Recognition of an mRNA cap methyltransferase by a nanobody

The starting design is a nanobody of 121 residues, set against a surface of helices and loops on its target, an mRNA (guanine-N(7))-methyltransferase from Bilateria.

Target: MWQRWRLTEMEKRADSTKDLLSSKYSDPDTRFDICSCQFVYHYSFETYEQADMMLKNACGNLSPGGYFIGTTPNSFELVKRLEASETNSFGNDVYNVKFEKKGEYPLFGCKYDFHLEEVVDVPEFLVYFPLLEEMAKKHGMKLVYKMTFREFYEEKIKNEEHKMLLRRMQALEPYSTFGDSRLASDKPDDYEHAKEFIKDGKAKLPLGTLSKSEWEATSIYLVFAFEKQL

Starting design: ELQLVESGGGLVQAGGSLTVSCAASGSIASINIMGWSRQAPGKERELVAEIFSQGSTLYADTVKGRFTISRDNAKNTLYLQMNSLKPEDTAMYYCAAKRFNIVEYTITEYWGQGTQVTVSG

Computed backbone of the complex, before any changes:
Amino acid sequence: MWQRWRLTEMEKRADSTKDLLSSKYSDPDTRFDICSCQFVYHYSFETYEQADMMLKNACGNLSPGGYFIGTTPNSFELVKRLEASETNSFGNDVYNVKFEKKGEYPLFGCKYDFHLEEVVDVPEFLVYFPLLEEMAKKHGMKLVYKMTFREFYEEKIKNEEHKMLLRRMQALEPYSTFGDSRLASDKPDDYEHAKEFIKDGKAKLPLGTLSKSEWEATSIYLVFAFEKQL
Amino acid sequence: ELQLVESGGGLVQAGGSLTVSCAASGSIASINIMGWSRQAPGKERELVAEIFSQGSTLYADTVKGRFTISRDNAKNTLYLQMNSLKPEDTAMYYCAAKRFNIVEYTITEYWGQGTQVTVSG
Repeated sequence: MWQRWRLTEMEKRADSTKDLLSSKYSDPDTRFDICSCQFVYHYSFETYEQADMMLKNACGNLSPGGYFIGTTPNSFELVKRLEASETNSFGNDVYNVKFEKKGEYPLFGCKYDFHLEEVVDVPEFLVYFPLLEEMAKKHGMKLVYKMTFREFYEEKIKNEEHKMLLRRMQALEPYSTFGDSRLASDKPDDYEHAKEFIKDGKAKLPLGTLSKSEWEATSIYLVFAFEKQL
Repeated sequence: ELQLVESGGGLVQAGGSLTVSCAASGSIASINIMGWSRQAPGKERELVAEIFSQGSTLYADTVKGRFTISRDNAKNTLYLQMNSLKPEDTAMYYCAAKRFNIVEYTITEYWGQGTQVTVSG
């Protein structure tokens, strides 16, 4: 009745864009139930060949009904913010994104630099998710789940177990009308959204939230899942 | 509205070759992805090949090495050269175009009516 999930994780350093990883498995029949690719798929979209090899490695050893899951920047959101910017970059106190050119968005090799709070500044490539979905079909995969981080948060926070997990992780900042909360930003305007949300008196305080600048950074990303078909 | 019209289908013997064409009613230079899909009787439509505006190509494993997709932007025409044809290649072949507007985050799909390819033997 109970079955342990066989999991593998894809990492940036594991040449998953260039080498067939299954050639290195000691058992050629190695299969997984889940392949997790968190914050790394977008390094593969330099060329078609690299992106396809990454899919082959993510999906090729999944059992039928297995999942390729991951997180990646949302190309729609990145381009929307870039087009709204006066320059070829955008950001706030938390993050910065810079493209080489505004208005030119090739399907592969669309490079941008992403900087987040002293995180190593490395080039990334736009991942057009509809294109990823088309390419995944070749590998027997069907998209079964896609949400922005904001949509995912708002959907999952409806469940008390999920709320308790967020609290245990200390993922959110406690906002209150009486101040003295441990907030990441000392700028009053960074919490106007929280102030407005509690205006009707319906929300339980303290309200778990992020600064405006932090919400802007996290709202770049999406969560996805593909299911291996027969 | 872009219209796609396929031609060049027909009956061919196993091992033979055939070229199918897709004429567009307007410019294809701005079309991000064009491709061919096929549907055999009683089966789901399946992707055969795609070509991107930048020249990269995708092929289904079942046709890789035998089929070649190309596009001629000056003639607004997409081609599929099919070599070493097998009876299992028998299907209605559909031309498709996808225009991505990343700024508006919209995808517009255009499909032709199809051209029948029948491989005997």

All structures and binding outcomes here are predictions, with no experimental measurement behind them. Residues are numbered sequentially along each chain, not by an antibody scheme.

The binder engages mainly through two loops. In CDR2, Phe52 lies against target Leu107, Phe108 and Leu131, Ser56 and Leu58 meet target Tyr48, and Leu58 also reaches target Lys138. Binder Glu50 sits near the similarly charged target Glu134. In CDR3, Lys98 forms a salt bridge with that glutamate, while Phe100, Ile102, Tyr105 and Ile107 cover target Phe76, Val79, Tyr105, Tyr128, Pro130 and Leu131. Each mutant is built from and compared with the template, the best design so far.

1. With E104Y and Y105V, the binder's predicted hold on the target loosens greatly. In the template, Glu104 only grazes target Phe76, whereas binder Tyr105 rests against it. The mutant cannot be placed reliably. Valine may be too short to replace the ring, though either change could be responsible.

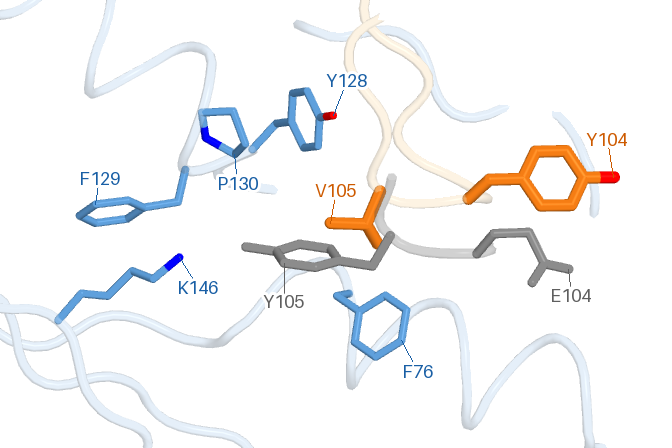
E104Y and Y105V near target Phe76, Tyr128 and Pro130, with old side chains gray, new ones orange and target residues blue. Here and below, any dashes link polar atoms that lie close in one sampled model; the discussion ignores those that don't recur across predictions.

2. What F52Y produces is tighter predicted binding. The ring keeps target Phe108 but exchanges Leu107 and Leu131 for Tyr48, and binder Glu50 gains a salt bridge to target Lys138. A hydroxyl-bearing ring plausibly suits this border between nonpolar and polar surface. This mutant becomes the template.

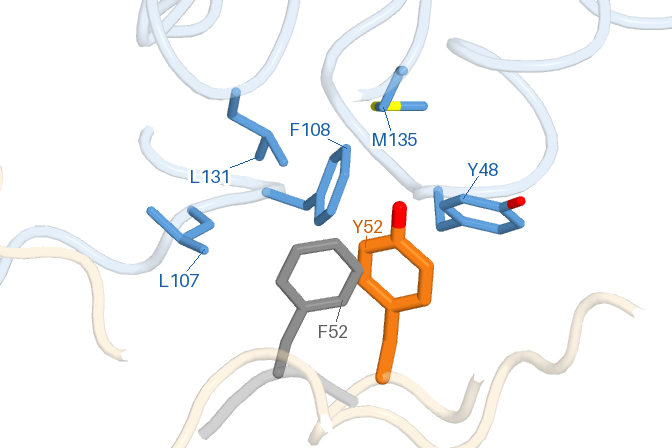
F52Y among target Tyr48, Leu107, Phe108 and Leu131.

3. If K98D and I102L are introduced, binding is expected to weaken sharply. Template Lys98 pairs with target Glu134, and Ile102 nestles among target Val79, Tyr105, Leu126 and Tyr128. No dependable bound arrangement emerges for the mutant. Aspartate would put acid against acid, and the different branching of leucine may add to the cost.

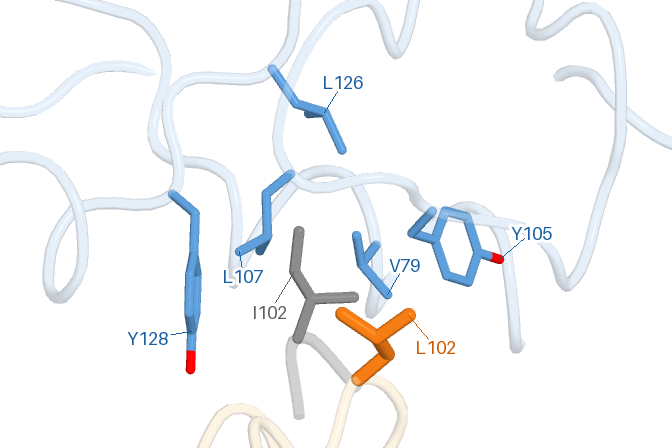
I102L, laid onto the template's pose, with target Val79, Tyr105, Leu126 and Tyr128.

4. With K98W and N101S, the modelled hold becomes much looser. Tryptophan cannot reproduce the salt bridge from Lys98 to target Glu134. Binder Asn101 hydrogen-bonds to target Tyr128 through its backbone, as serine could in principle, but the mutant's position is uncertain and the two effects cannot be separated.

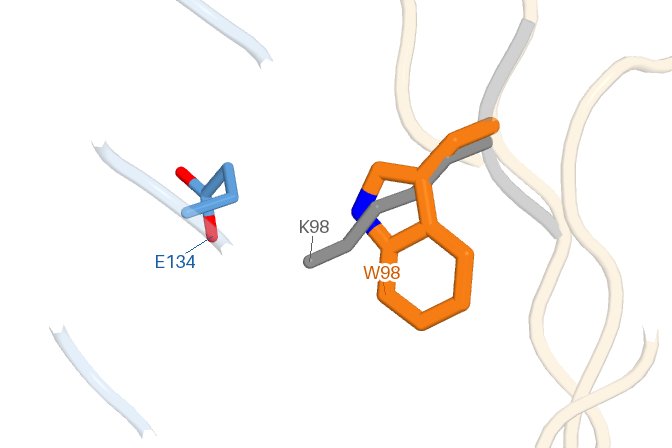
K98W beside target Glu134.

5. What I33N and L58D produce together is tighter computed binding. Binder position 33 gives up a marginal contact with target Leu131. Where Leu58 simply leaned on target Lys138, Asp58 forms a salt bridge with it and also meets and hydrogen-bonds to target Tyr48. These gains may outweigh the nearness of target Asp52. Elsewhere, binder Tyr52 picks up target Leu107 and Leu131, while Ile102 loses target Val79. Both changes are carried forward.

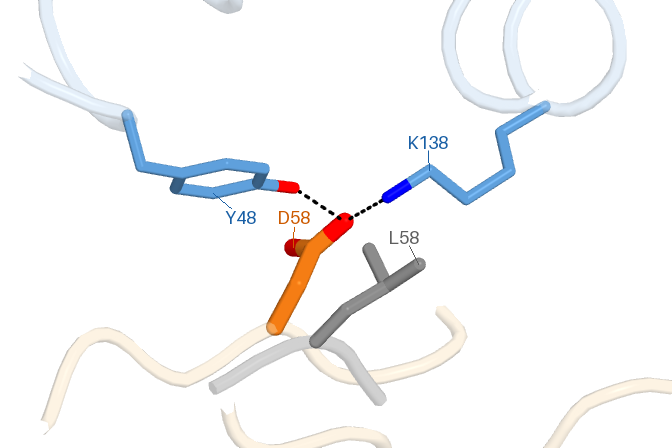
L58D with target Tyr48 and Lys138.

6. If N32D and D58F are introduced, binding is predicted to improve. Binder residue 32 touches target Leu107 before and after. Phe58 surrenders the aspartate's polar bonds and lies against target Lys138, but it also removes a negative charge from beside target Asp52. That relief, and a ring along the lysine's hydrocarbon stem, may help, although N32D could contribute too. Both changes enter the template.

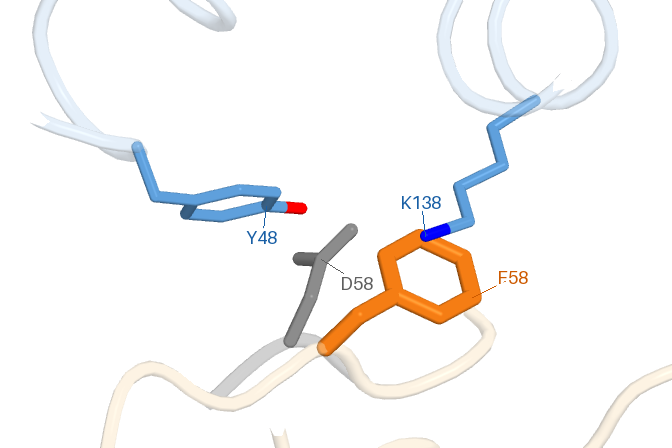
D58F with target Tyr48 and Lys138.

7. With F100K and I102L, the predicted hold loosens markedly. Lys100 retains target Leu107 and Tyr128 and hydrogen-bonds to the backbone of target Tyr105, but lacks the phenylalanine's contact with target Leu131. Leu102 keeps only target Tyr105, where isoleucine also reached Val79, Leu126 and Tyr128. Binder Tyr52 and Val103 lose contacts too. New hydrogen bonds from binder Tyr105 apparently cannot offset the thinner nonpolar packing.

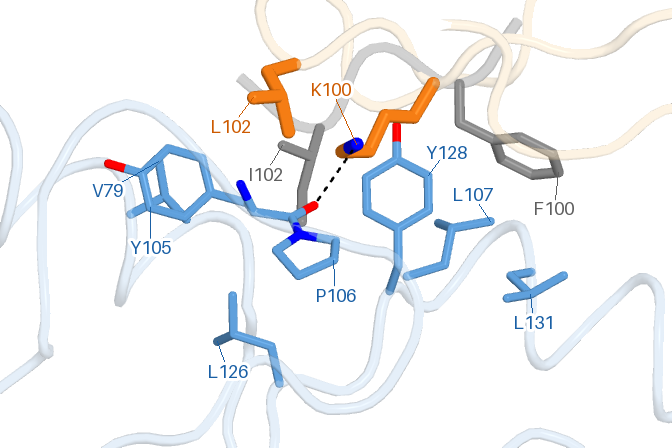
F100K and I102L among target Val79, Tyr105, Leu107, Leu126, Tyr128 and Leu131.

8. What Y52Q and I102K produce is far weaker predicted binding. Template Tyr52 touches target Tyr48, Phe108 and Leu131 and hydrogen-bonds to target Lys138, while Ile102 occupies a hydrophobic cluster. The mutant has no trustworthy placement. Removing the ring and bringing a charge to that cluster are both plausible penalties.

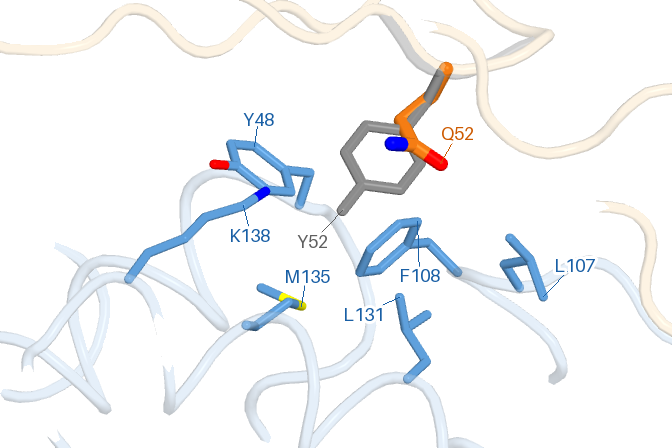
Y52Q, laid onto the template's pose, with target Tyr48, Phe108, Leu131 and Lys138.

9. If F58L and N101S are introduced, binding is expected to weaken greatly. Yet Leu58 still meets target Lys138, and Ser101 preserves the backbone hydrogen bond to target Tyr128. The contacts do not explain the loss.

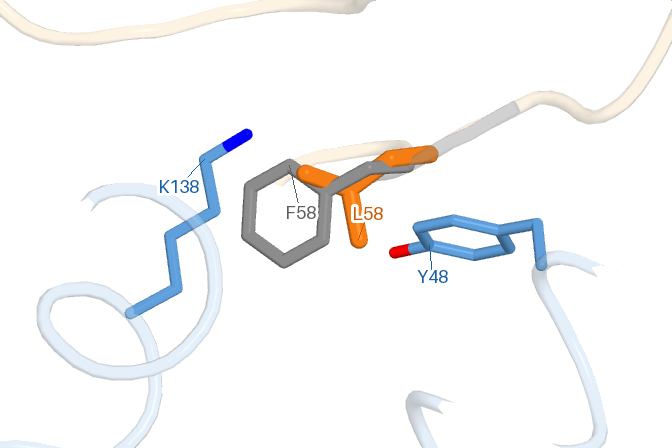
F58L beside target Tyr48 and Lys138.

10. With A29S and F58L, the computed hold loosens. Binder residue 29 makes no lasting contact in either form. Leu58 only brushes target Tyr48 and Lys138, whereas phenylalanine rested on the lysine. Poorer coverage there is a reasonable inference, though an indirect effect of A29S is not excluded.

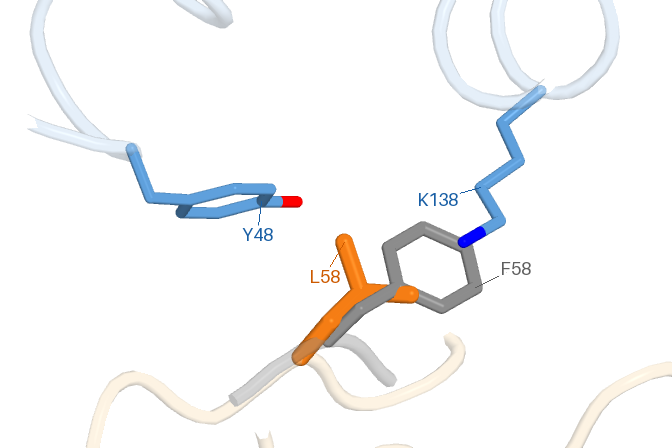
F58L with target Tyr48 and Lys138.

11. What F100L alone produces is much weaker modelled binding. Leucine touches the same target residues as phenylalanine, Leu107, Tyr128 and Leu131, although binder Ile102 loses target Leu126. Keeping the same neighbours need not mean keeping the same fit: the broad, flat ring probably fills this site better and may steady the loop.

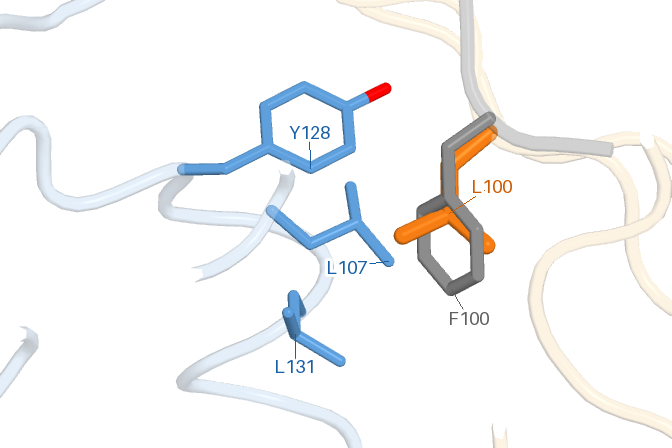
F100L among target Leu107, Tyr128 and Leu131.

12. If D32R and Y105T are introduced, predicted binding falls steeply. Template Asp32 adjoins target Leu107, and binder Tyr105 spans target Phe76, Tyr128 and Pro130. How the mutant would sit is unresolved. Threonine is probably too small for that span, and the long, positive arginine may bring its own penalty.

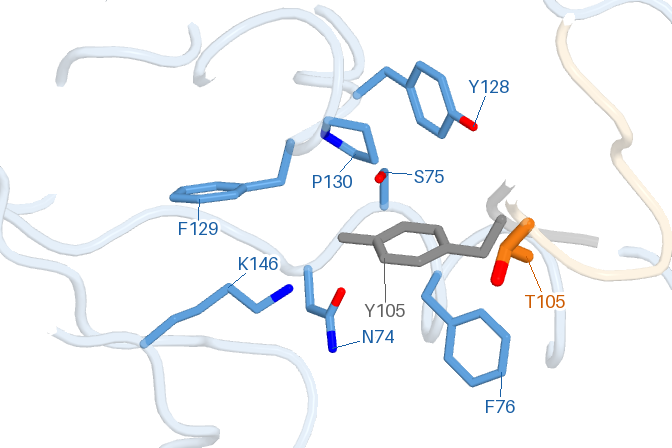
Y105T, laid onto the template's pose, with target Phe76, Tyr128 and Pro130.

13. With F58L and Y105E, the predicted hold is far looser. Leu58 stays on target Lys138. Glu105 keeps target Phe76 and Pro130 and gains a salt bridge to target Lys146, but loses target Tyr128, while binder Ile102 trades target Leu126 for Ser75. An ion pair seems a poor replacement for the ring, though F58L may share the blame.

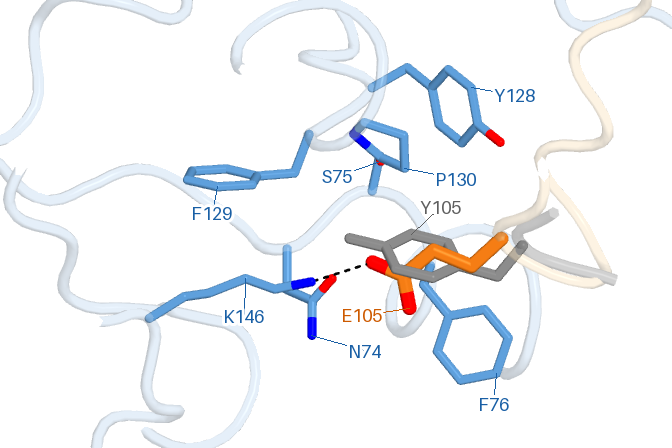
Y105E near target Phe76, Tyr128, Pro130 and Lys146.

14. What Y105W and T106N produce is weaker computed binding. Trp105 keeps the tyrosine's partners and adds target Ser75 and Phe129, and binder residue 106 retains its backbone hydrogen bond to target Tyr128. These contacts offer no clear reason for the decline.

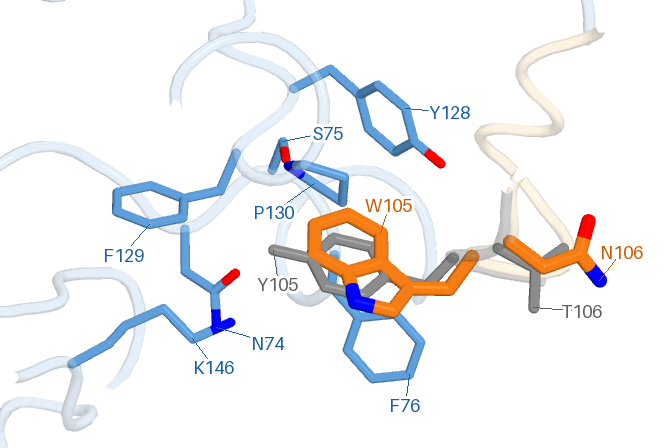
Y105W and T106N near target Ser75, Phe76, Tyr128, Phe129 and Pro130.

15. If K98R is introduced, binding is expected to stay about the same. Arginine maintains the salt bridge to target Glu134, suggesting that charge matters more here than exact shape. Binder Ile107 loses target Pro130, while binder Glu109 is no longer close to target Glu134, effects that may cancel. The template keeps lysine.

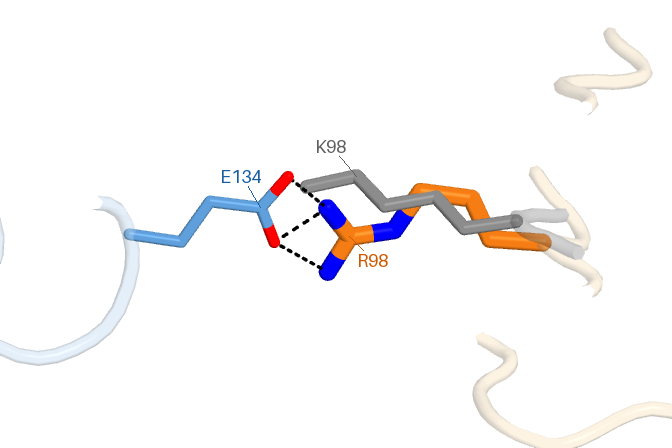
K98R beside target Glu134.

16. With Y52L and F58L, the modelled hold loosens severely. In the template, both rings engage target Lys138, and Tyr52 also reaches target Tyr48, Phe108 and Leu131. The mutant settles into no reliable position. Leucines offer less surface and no hydroxyl, which may account for the result.

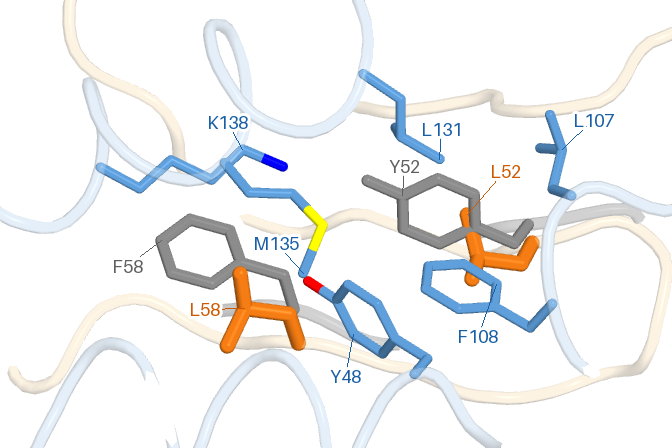
Y52L and F58L with target Tyr48, Phe108, Leu131 and Lys138.

The best design overall is mutant 6, which differs from the start by N32D, I33N, F52Y and L58F. It is predicted to bind far better than the starting design, and its interface is modelled with moderate confidence.

Final design: ELQLVESGGGLVQAGGSLTVSCAASGSIASIDNMGWSRQAPGKERELVAEIYSQGSTFYADTVKGRFTISRDNAKNTLYLQMNSLKPEDTAMYYCAAKRFNIVEYTITEYWGQGTQVTVSG

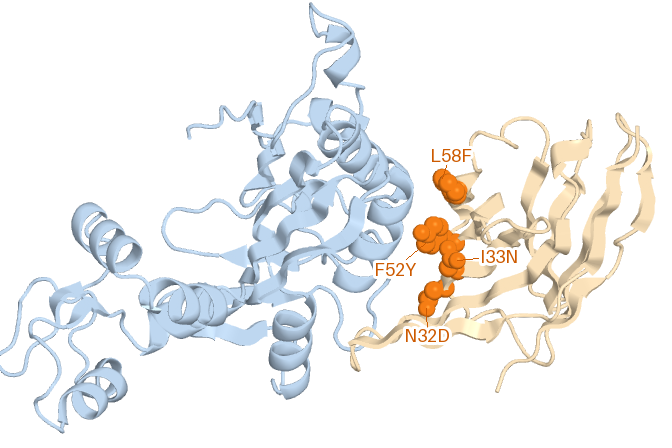
The whole final complex, with the target pale blue, the binder pale orange and side chains that differ from the start as orange spheres.

The predictions favor a CDR3 that fits the nonpolar surface around target Tyr128 closely. The clearest preference is for phenylalanine at binder position 100, where even leucine falls far short. Paired changes also point to isoleucine at 102, against target Val79, Tyr105 and Leu126, and tyrosine at binder 105, against target Phe76 and Pro130. Binder residues 101 and 106 contribute backbone hydrogen bonds, and position 98 is best kept positive, as lysine or arginine, opposite target Glu134.

In CDR2, the predictions favor tyrosine at 52, which joins ring packing to a hydrogen bond with target Lys138, and phenylalanine at 58 alongside that lysine. Binder Phe58, Asp32 and Asn33 are supported only in combination with other changes. The things to avoid are shrinking the aromatic residues, removing the positive charge at 98, and exchanging the nonpolar contacts of CDR3 for charged side chains, even when a new hydrogen bond or salt bridge comes with them.